# Side-chain replacements in a nanobody against Tenascin-R

The target is a fibronectin type-III domain of human Tenascin-R: SHLHFSHVTSSSVNITWSDPSPPADRLILNYSPRDEEEEMMEVSLDATKRHAVLMGLQPATEYIVNLVAVHGTVTSEPIVGSITTGID

The starting binder is a 118-residue nanobody: QVQLVESGGGMVQPGGSLRLSCAASGFTFRKNFMSWVRRAPGKGPEWVSTISHHGDYINYADSVKGRFTISRDNAKNTLYLQMNSLKPEDTALYYCAALNVRERTEHWGQGTQVTVSS

Computed backbone of the complex, before any changes:
């Protein structure tokens, strides 16, 4: 129930997670700069995925990342994490 | 103040079509999953369809698949439901619902009545 961040650059990050919650159709990963929640992006993932790569991120920026399971509608508590991208 | 206002309901014959709209104000529409839920006379609420923030995830109840299409326009803060091939069983009060997945908060409209009858 934790997001693990690695390979953090000025514009990208790898994210991994271990134990997805109960059965789901998909996982939805959403992310945005902490100060720009209106710029929220989303990625729809197969329910068996345990990793994602986020690209095109702003440098030196803290991103809030959220992962939820969906089955029809949202069925899980969000797994939340944050990561600050590198300096360009 | 938060508002979700549904419109487009009415009376229609079996086999007909209706397009429902849900206008949102007072909150950041694009930060929410949006759903349609209906309540038929004498029944509890029945989930109809859900669309994610940008439409990357869309799903339907089996009873409406192939006949209903959910969509959203984030620039206009509006949710839609295109209902084709309507059946008497689709008669219900249709609610628009917003879910902020990060905060686990929900907002609901008052509903628009759809009546399918000959």
């Amino acid at each position: 129930s934790h997001l693990h961040f690695s390979h953090v650059t000025s514009s990208s990050v790898n994210i991994t997670w271990s134990d997805p919650s109960p059965p789901a159709d998909r996982l939805i990963l959403n992310y945005s700069p902490r100060d720009e929640e209106e710029e929220m992006m989303e990625v729809s993932l197969d329910a068996t995925k345990r990793h994602a790569v986020l690209m095109g991120l702003q440098p030196a920026t803290e991103y809030i990342v959220n992962l939820v399971a969906v089955h029809g509608t949202v069925t899980s508590e969000p797994i939340v994490g944050s990561i600050t991208t590198g300096i360009d | 103040q938060v508002q979700l206002v549904e419109s487009g309901g009415g009376m229609v014959q079996p086999g007909g079509s209706l397009r429902l709209s849900c206008a949102a104000s007072g909150f950041t529409f694009r930060k929410n999953f949006m759903s349609w839920v209906r309540r038929a006379p004498g029944k509890g609420p029945e989930w109809v369809s859900t669309i994610s923030h940008h439409g990357d995830y869309i799903n339907y109840a089996d009873s409406v698949k192939g006949r209903f299409t959910i969509s959203r326009d984030n620039a206009k803060n509006t949710l839609y439901l295109q209902m084709n091939s309507l059946k008497p069983e689709d008669t219900a009060l249709y609610y628009c619902a917003a879910l902020n997945v990060r905060e686990r908060t929900e907002h609901w409209g008052q509903g628009t009545q759809v009546t399918v009858s000959s």

Numbering runs sequentially along each chain, without an antibody scheme. The target site includes an acidic loop (E37, E38, E39) leading through M40 to strand residue E42, and a hydrophobic patch formed by I28, V68, V70 and V74. Target D25 and E77 add further negative charge.

Each mutant is built on and compared with the template, the best design so far. All structures and binding effects here are computed estimates that only experiments could confirm.

## D56L

Binder D56, in CDR2, rests against target E42 and forms a backbone hydrogen bond with it, although both are negatively charged. If the binder is given D56L, it will likely bind the target worse.

The mutant has no reliable bound model, so contacts cannot explain this. Aspartate may support the loop's shape in a way that outweighs the repulsion.

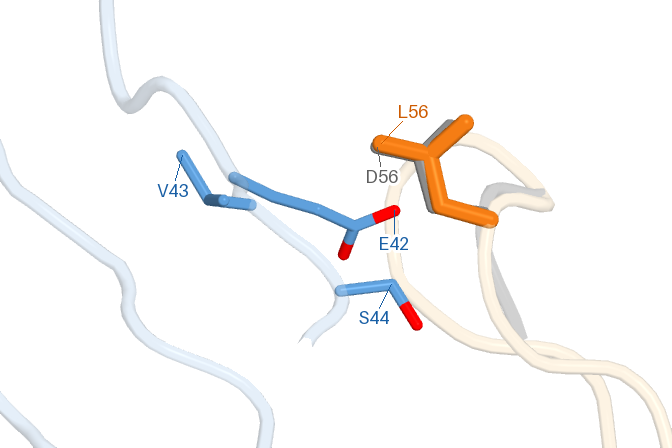
D56L beside target E42, V43 and S44, with the old side chain gray, the new one orange and target residues blue. Dashes in these pictures mark polar contacts in a single prediction; the text goes by what most predictions agree on, which may be fewer bonds.

## K31A

Binder K31, in CDR1, forms a salt bridge with target E37 and touches M40. The binder bearing K31A far outperforms the template in the prediction and becomes the new template.

A31 touches only target E37, and neighboring binder R30 loses its salt bridge to target E39. The gain despite two lost salt bridges suggests that space matters more than charge here.

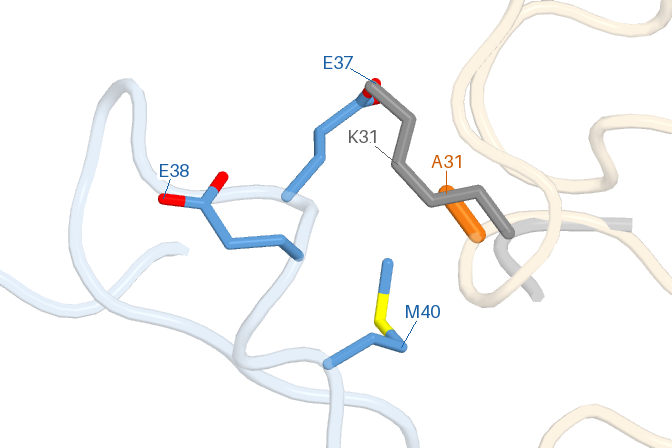
K31A beside target E37, E38 and M40.

## H54F

Binder H54, in CDR2, hydrogen-bonds to the backbone of target M40 and meets E42 through packing and a backbone hydrogen bond. For H54F, the computed call is worse binding.

F54 lies against target M40, M41 and E42 but loses the bond to M40. The larger ring may fit this stretch poorly, however much of it is touched.

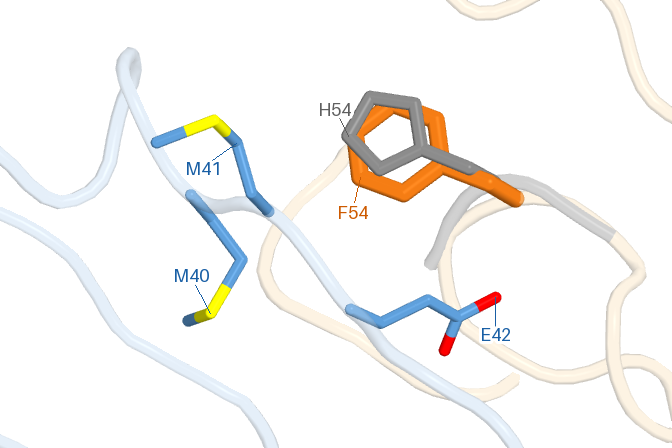
H54F beside target M40, M41 and E42.

## F33V

Binder F33, in CDR1, sits against target I28, V70 and T75. Applied to the template, F33V is predicted to be roughly binding-neutral, and F33 stays.

V33 touches target V74 instead, while binder T50 and Y57 gain packing nearby. These adjustments may compensate for the missing ring.

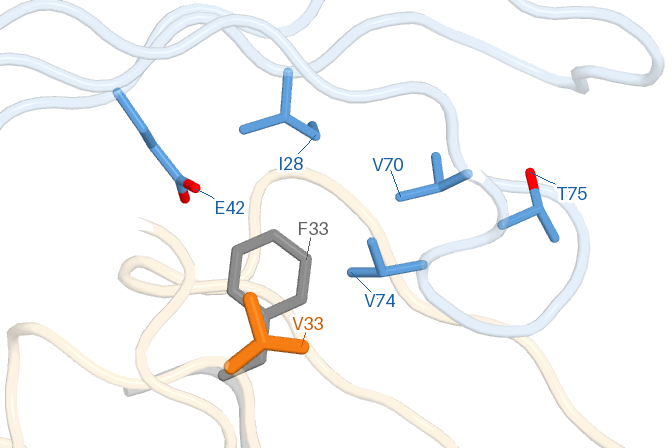
F33V among target I28, E42, V70, V74 and T75.

## F33W

This replacement enlarges the binder ring that covers target I28, V70 and T75. Should F33W be made, recognition of the target is expected to deteriorate sharply.

W33 trades target V70 for V68, and binder W47, H53 and Y57 each lose some packing. The bulky indole probably displaces the surrounding interface.

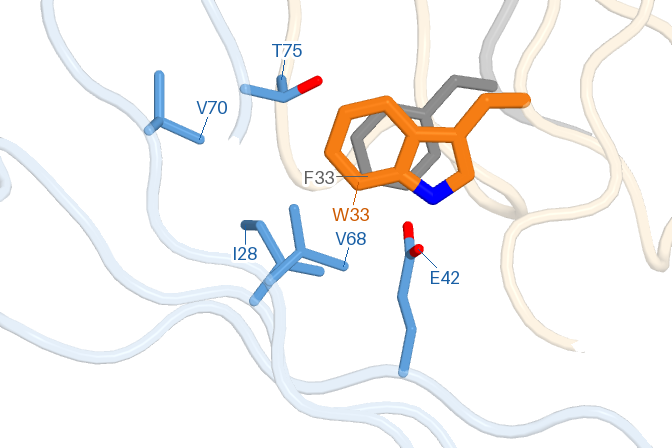
F33W among target I28, E42, V68, V70 and T75.

## D56K

Here the charge of binder D56 is reversed where it lies against target E42. Given D56K, the binder is predicted to bind the target far worse.

K56 touches and hydrogen-bonds to target E42 and S44 but forms no salt bridge, and binder W47 and H53 lose packing. Since leucine also fares poorly, aspartate plausibly has a structural role in CDR2.

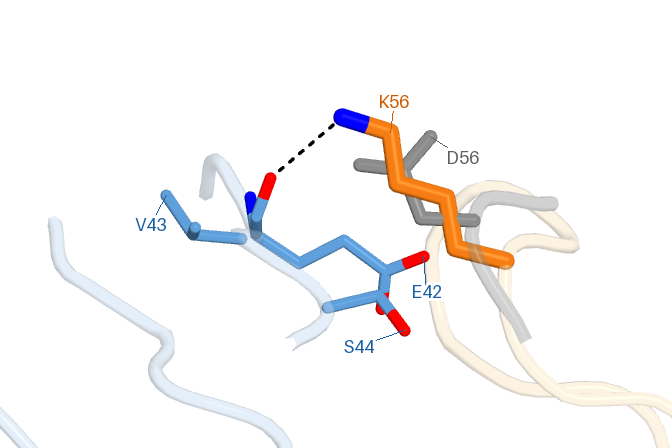
D56K beside target E42, V43 and S44.

## N100K

Binder N100, in CDR3, only grazes target E37. The binder bearing N100K underperforms the template by a wide computed margin.

Both K100 and binder R102 gain salt bridges to target E37, but R102 loses its hydrogen bonds to target N30 and S32, and binder A31 leaves E37. The new charge pairs may cost more in rearrangement than they return.

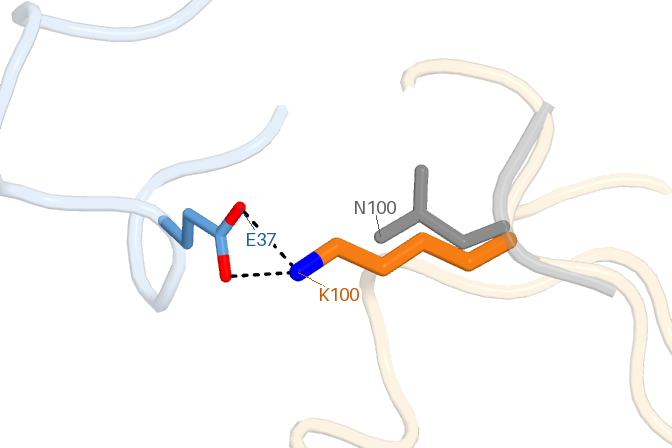
N100K beside target E37.

## H54V

Binder H54 bonds to the backbone of target M40 and rests on E42, and valine offers a smaller, branched alternative. For H54V, the call is better predicted binding, so the template now carries K31A+H54V.

V54 keeps the packing and backbone hydrogen bond with target E42. Binder R30 moves its hydrogen bond from the backbone of target E38 to that of M40. A compact side chain seems to leave room for this, as phenylalanine may not.

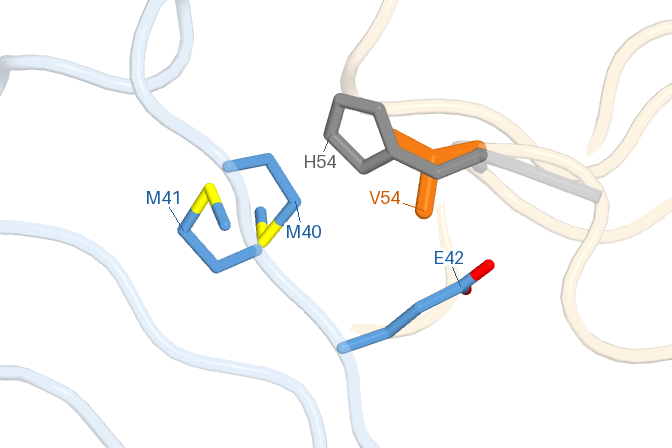
H54V beside target M40, M41 and E42.

## H53L

Binder H53, in CDR2, touches target N30, M40 and E42, bonding to E42 through both backbone and side chain. Applied to the template, H53L probably disfavors modelled binding and is not kept.

L53 retains the packing but loses the side-chain bond, and binder R104 loses its salt bridge to target E77. Such indirect shifts may contribute, though the contacts single out no cause.

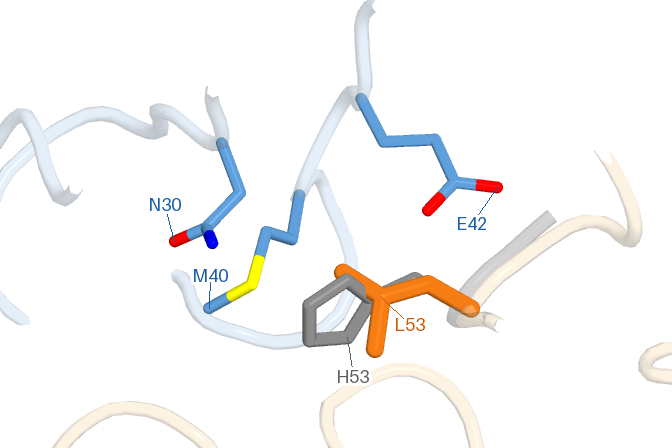
H53L beside target N30, M40 and E42.

## F33W on K31A+H54V

In the current template, binder F33 covers target I28, V70 and V74. Should F33W be made here, predicted recognition deteriorates greatly.

W33 exchanges target V74 for T75, and binder Y57 loses its hydrogen bond to the backbone of target G72. A large penalty in both backgrounds suggests that tryptophan is too big for this position.

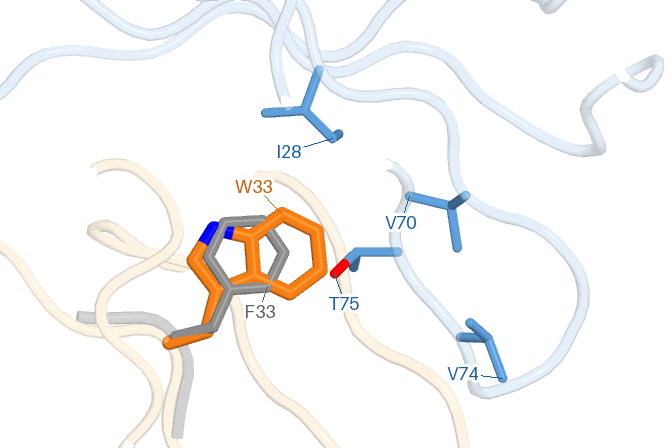
F33W among target I28, V70, V74 and T75.

## R30K

Binder R30, in CDR1, leans on target M40 and hydrogen-bonds to its backbone. If the binder is given R30K, it is expected to bind about as well, and the template stands.

K30 reproduces both contacts, so arginine's guanidinium group appears unnecessary for them.

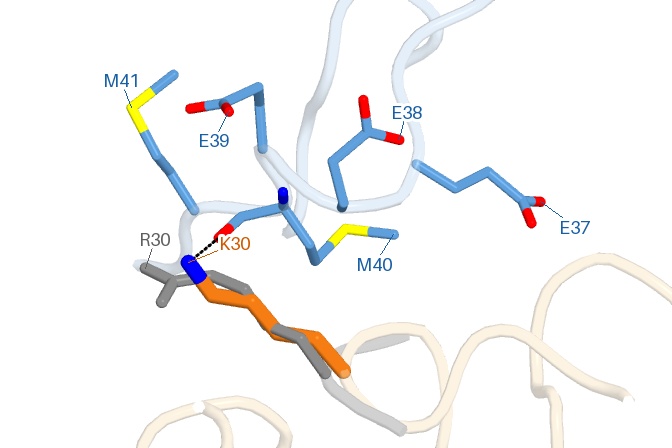
R30K beside the target stretch from E37 to M41.

## V101P

Binder V101, in CDR3, makes a hydrophobic contact with target V68. The binder bearing V101P performs much like the template in the prediction and is not adopted.

P101 only brushes target N30, V68 and P78. New packing by binder L99 and R102 may offset the looser contact.

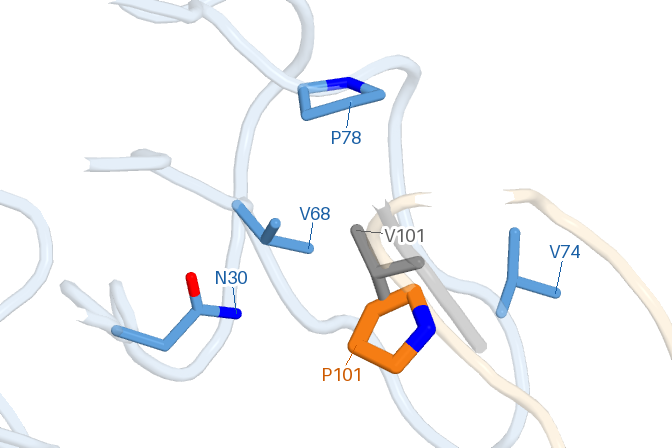
V101P among target N30, V68, V74 and P78.

## A31H

Binder A31 tucks against target E37. For A31H, the computed call is far worse binding.

No dependable complex emerges for inspection. With alanine ranking well above both lysine and histidine, crowding against the acidic loop is a reasonable inference.

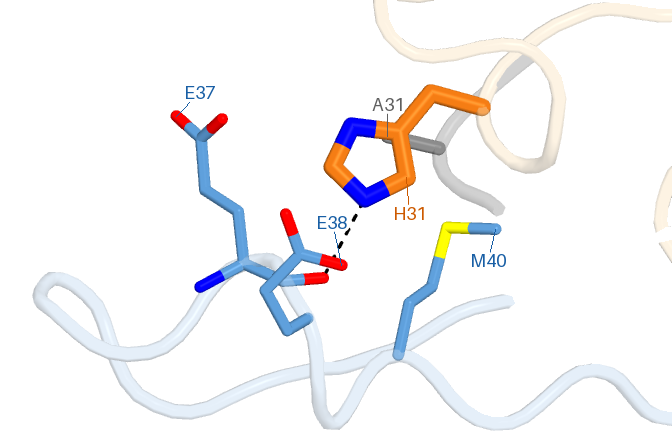
A31H beside target E37, E38 and M40.

## H53P

Binder H53 contacts target N30 and M40 and hydrogen-bonds to E42. Applied to the template, H53P is about neutral for predicted binding, and H53 stays.

P53 loses the hydrogen bonds and only skims these residues, while binder A31 gains contact with target M40. Those bonds therefore look dispensable, perhaps because proline compensates by stiffening the loop, which leucine cannot do.

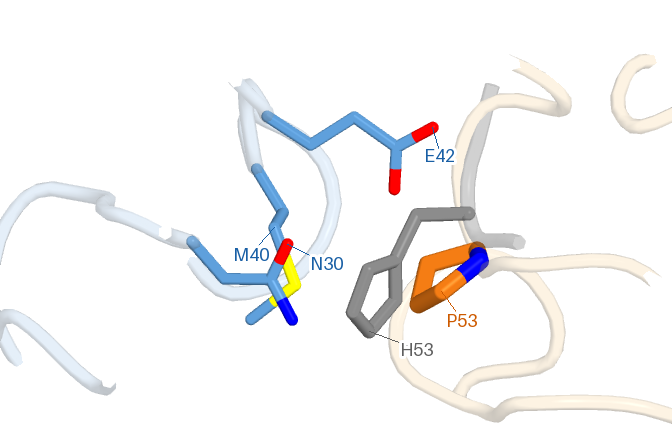
H53P beside target N30, M40 and E42.

## E103R

Binder E103, in CDR3, holds its negative charge close to that of target E37. Should E103R be made, recognition is predicted to improve, and the template becomes K31A+H54V+E103R.

R103 lies against target E37 and forms a salt bridge with it. Binder N100 also gains a hydrogen bond to that glutamate, and binder F33 reaches target V68. Turning repulsion into attraction is the likely benefit.

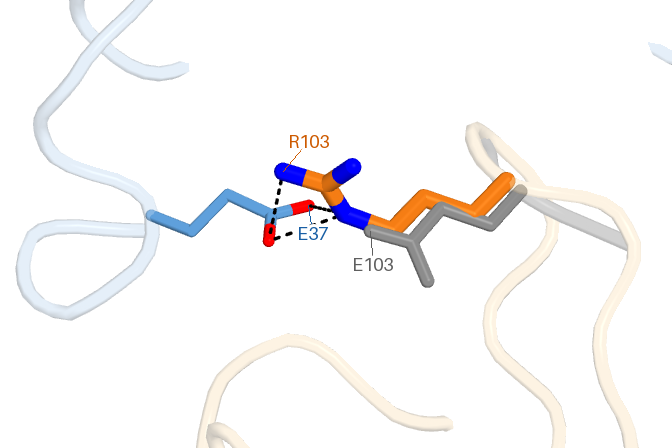
E103R beside target E37.

## S52K

Binder S52, in CDR2, hydrogen-bonds to target E42. With S52K, the binder is expected to bind the target far worse.

The mutant cannot be placed on the target with confidence. Although its charge complements E42, lysine is probably too long for the space serine occupies.

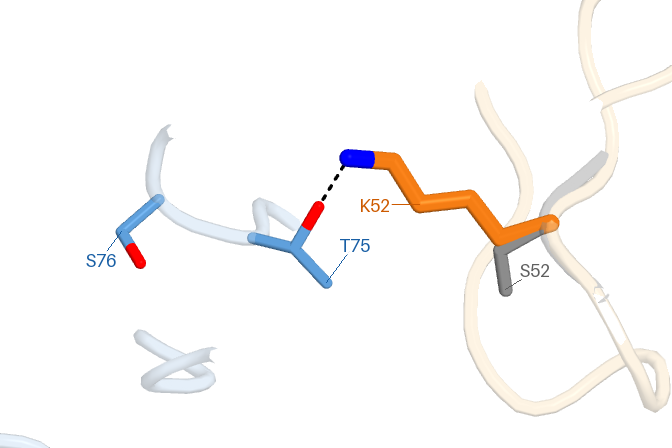
S52K near target T75 and S76, with the old binder laid onto the new pose.

## Y57Q

Binder Y57, in CDR2, spans target R26, I28, V70 and G72, and hydrogen-bonds to D25 and the G72 backbone. The binder bearing Y57Q falls far below the template in predicted binding.

Its bound arrangement is uncertain. Glutamine can form hydrogen bonds, but presumably cannot match tyrosine's reach and broad aromatic surface.

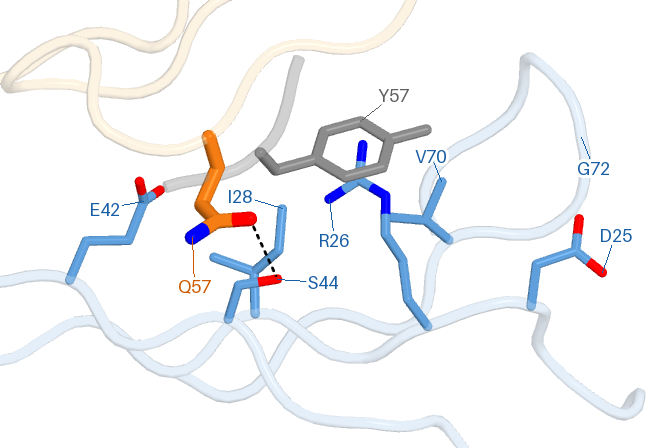
Y57Q among target D25, R26, I28, E42, S44, V70 and G72.

## R30L

This replacement removes the charge of binder R30, which touches target M40 and bonds to its backbone. For R30L, the computed call is no real difference, so R30 is retained.

L30 loses the hydrogen bond but rests against target E38 and M40. Nonpolar contact seems an adequate substitute.

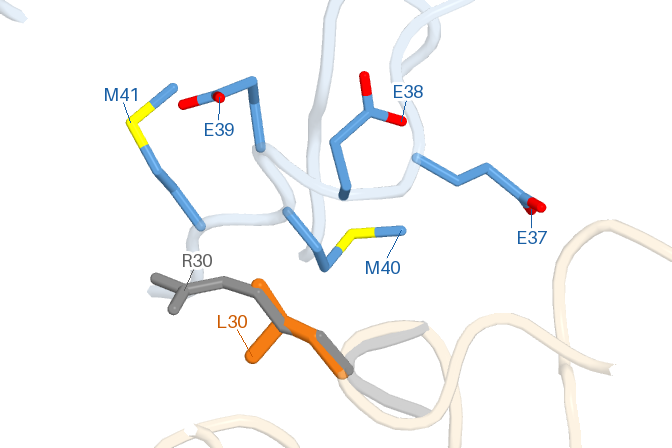
R30L beside the target stretch from E37 to M41.

## K31A+H54V+E103R

The best design overall carries K31A+H54V+E103R. It ranks far above the start in predicted binding, and its interface is modelled with confidence.

Its sequence is: QVQLVESGGGMVQPGGSLRLSCAASGFTFRANFMSWVRRAPGKGPEWVSTISHVGDYINYADSVKGRFTISRDNAKNTLYLQMNSLKPEDTALYYCAALNVRRRTEHWGQGTQVTVSS

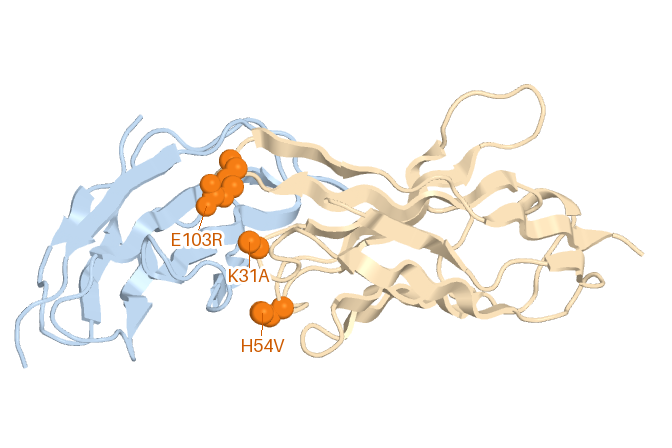
The whole final complex, with the target pale blue, the binder pale orange and the side chains that differ from the start as orange spheres.

## What this target wants from a binder

The predictions favor a binder that covers the hydrophobic patch and holds target E42 with CDR2. At the patch, binder position 57 prefers tyrosine, which combines packing with hydrogen bonds, and position 33 accepts phenylalanine or valine. Around target E42, the favored binder residues are a small polar S52, a compact V54 and D56, despite its charge.

Near target E37, the predictions favor alanine at binder position 31, asparagine at 100 and arginine at 103. Binder R102 and R104 also form salt bridges in the final model, with target E37 and E77 respectively, though neither is tested by replacement. Binder positions 30 and 101 tolerate the alternatives tried, while 53 accepts proline but probably not leucine.

The binder replacements to avoid are larger residues at 31, tryptophan at 33, phenylalanine at 54, leucine at 56 and glutamine at 57. Lysine at 52, 56 or 100 is also strongly disfavored, so even on this acidic surface, positive charge is predicted to help only where the side chain fits.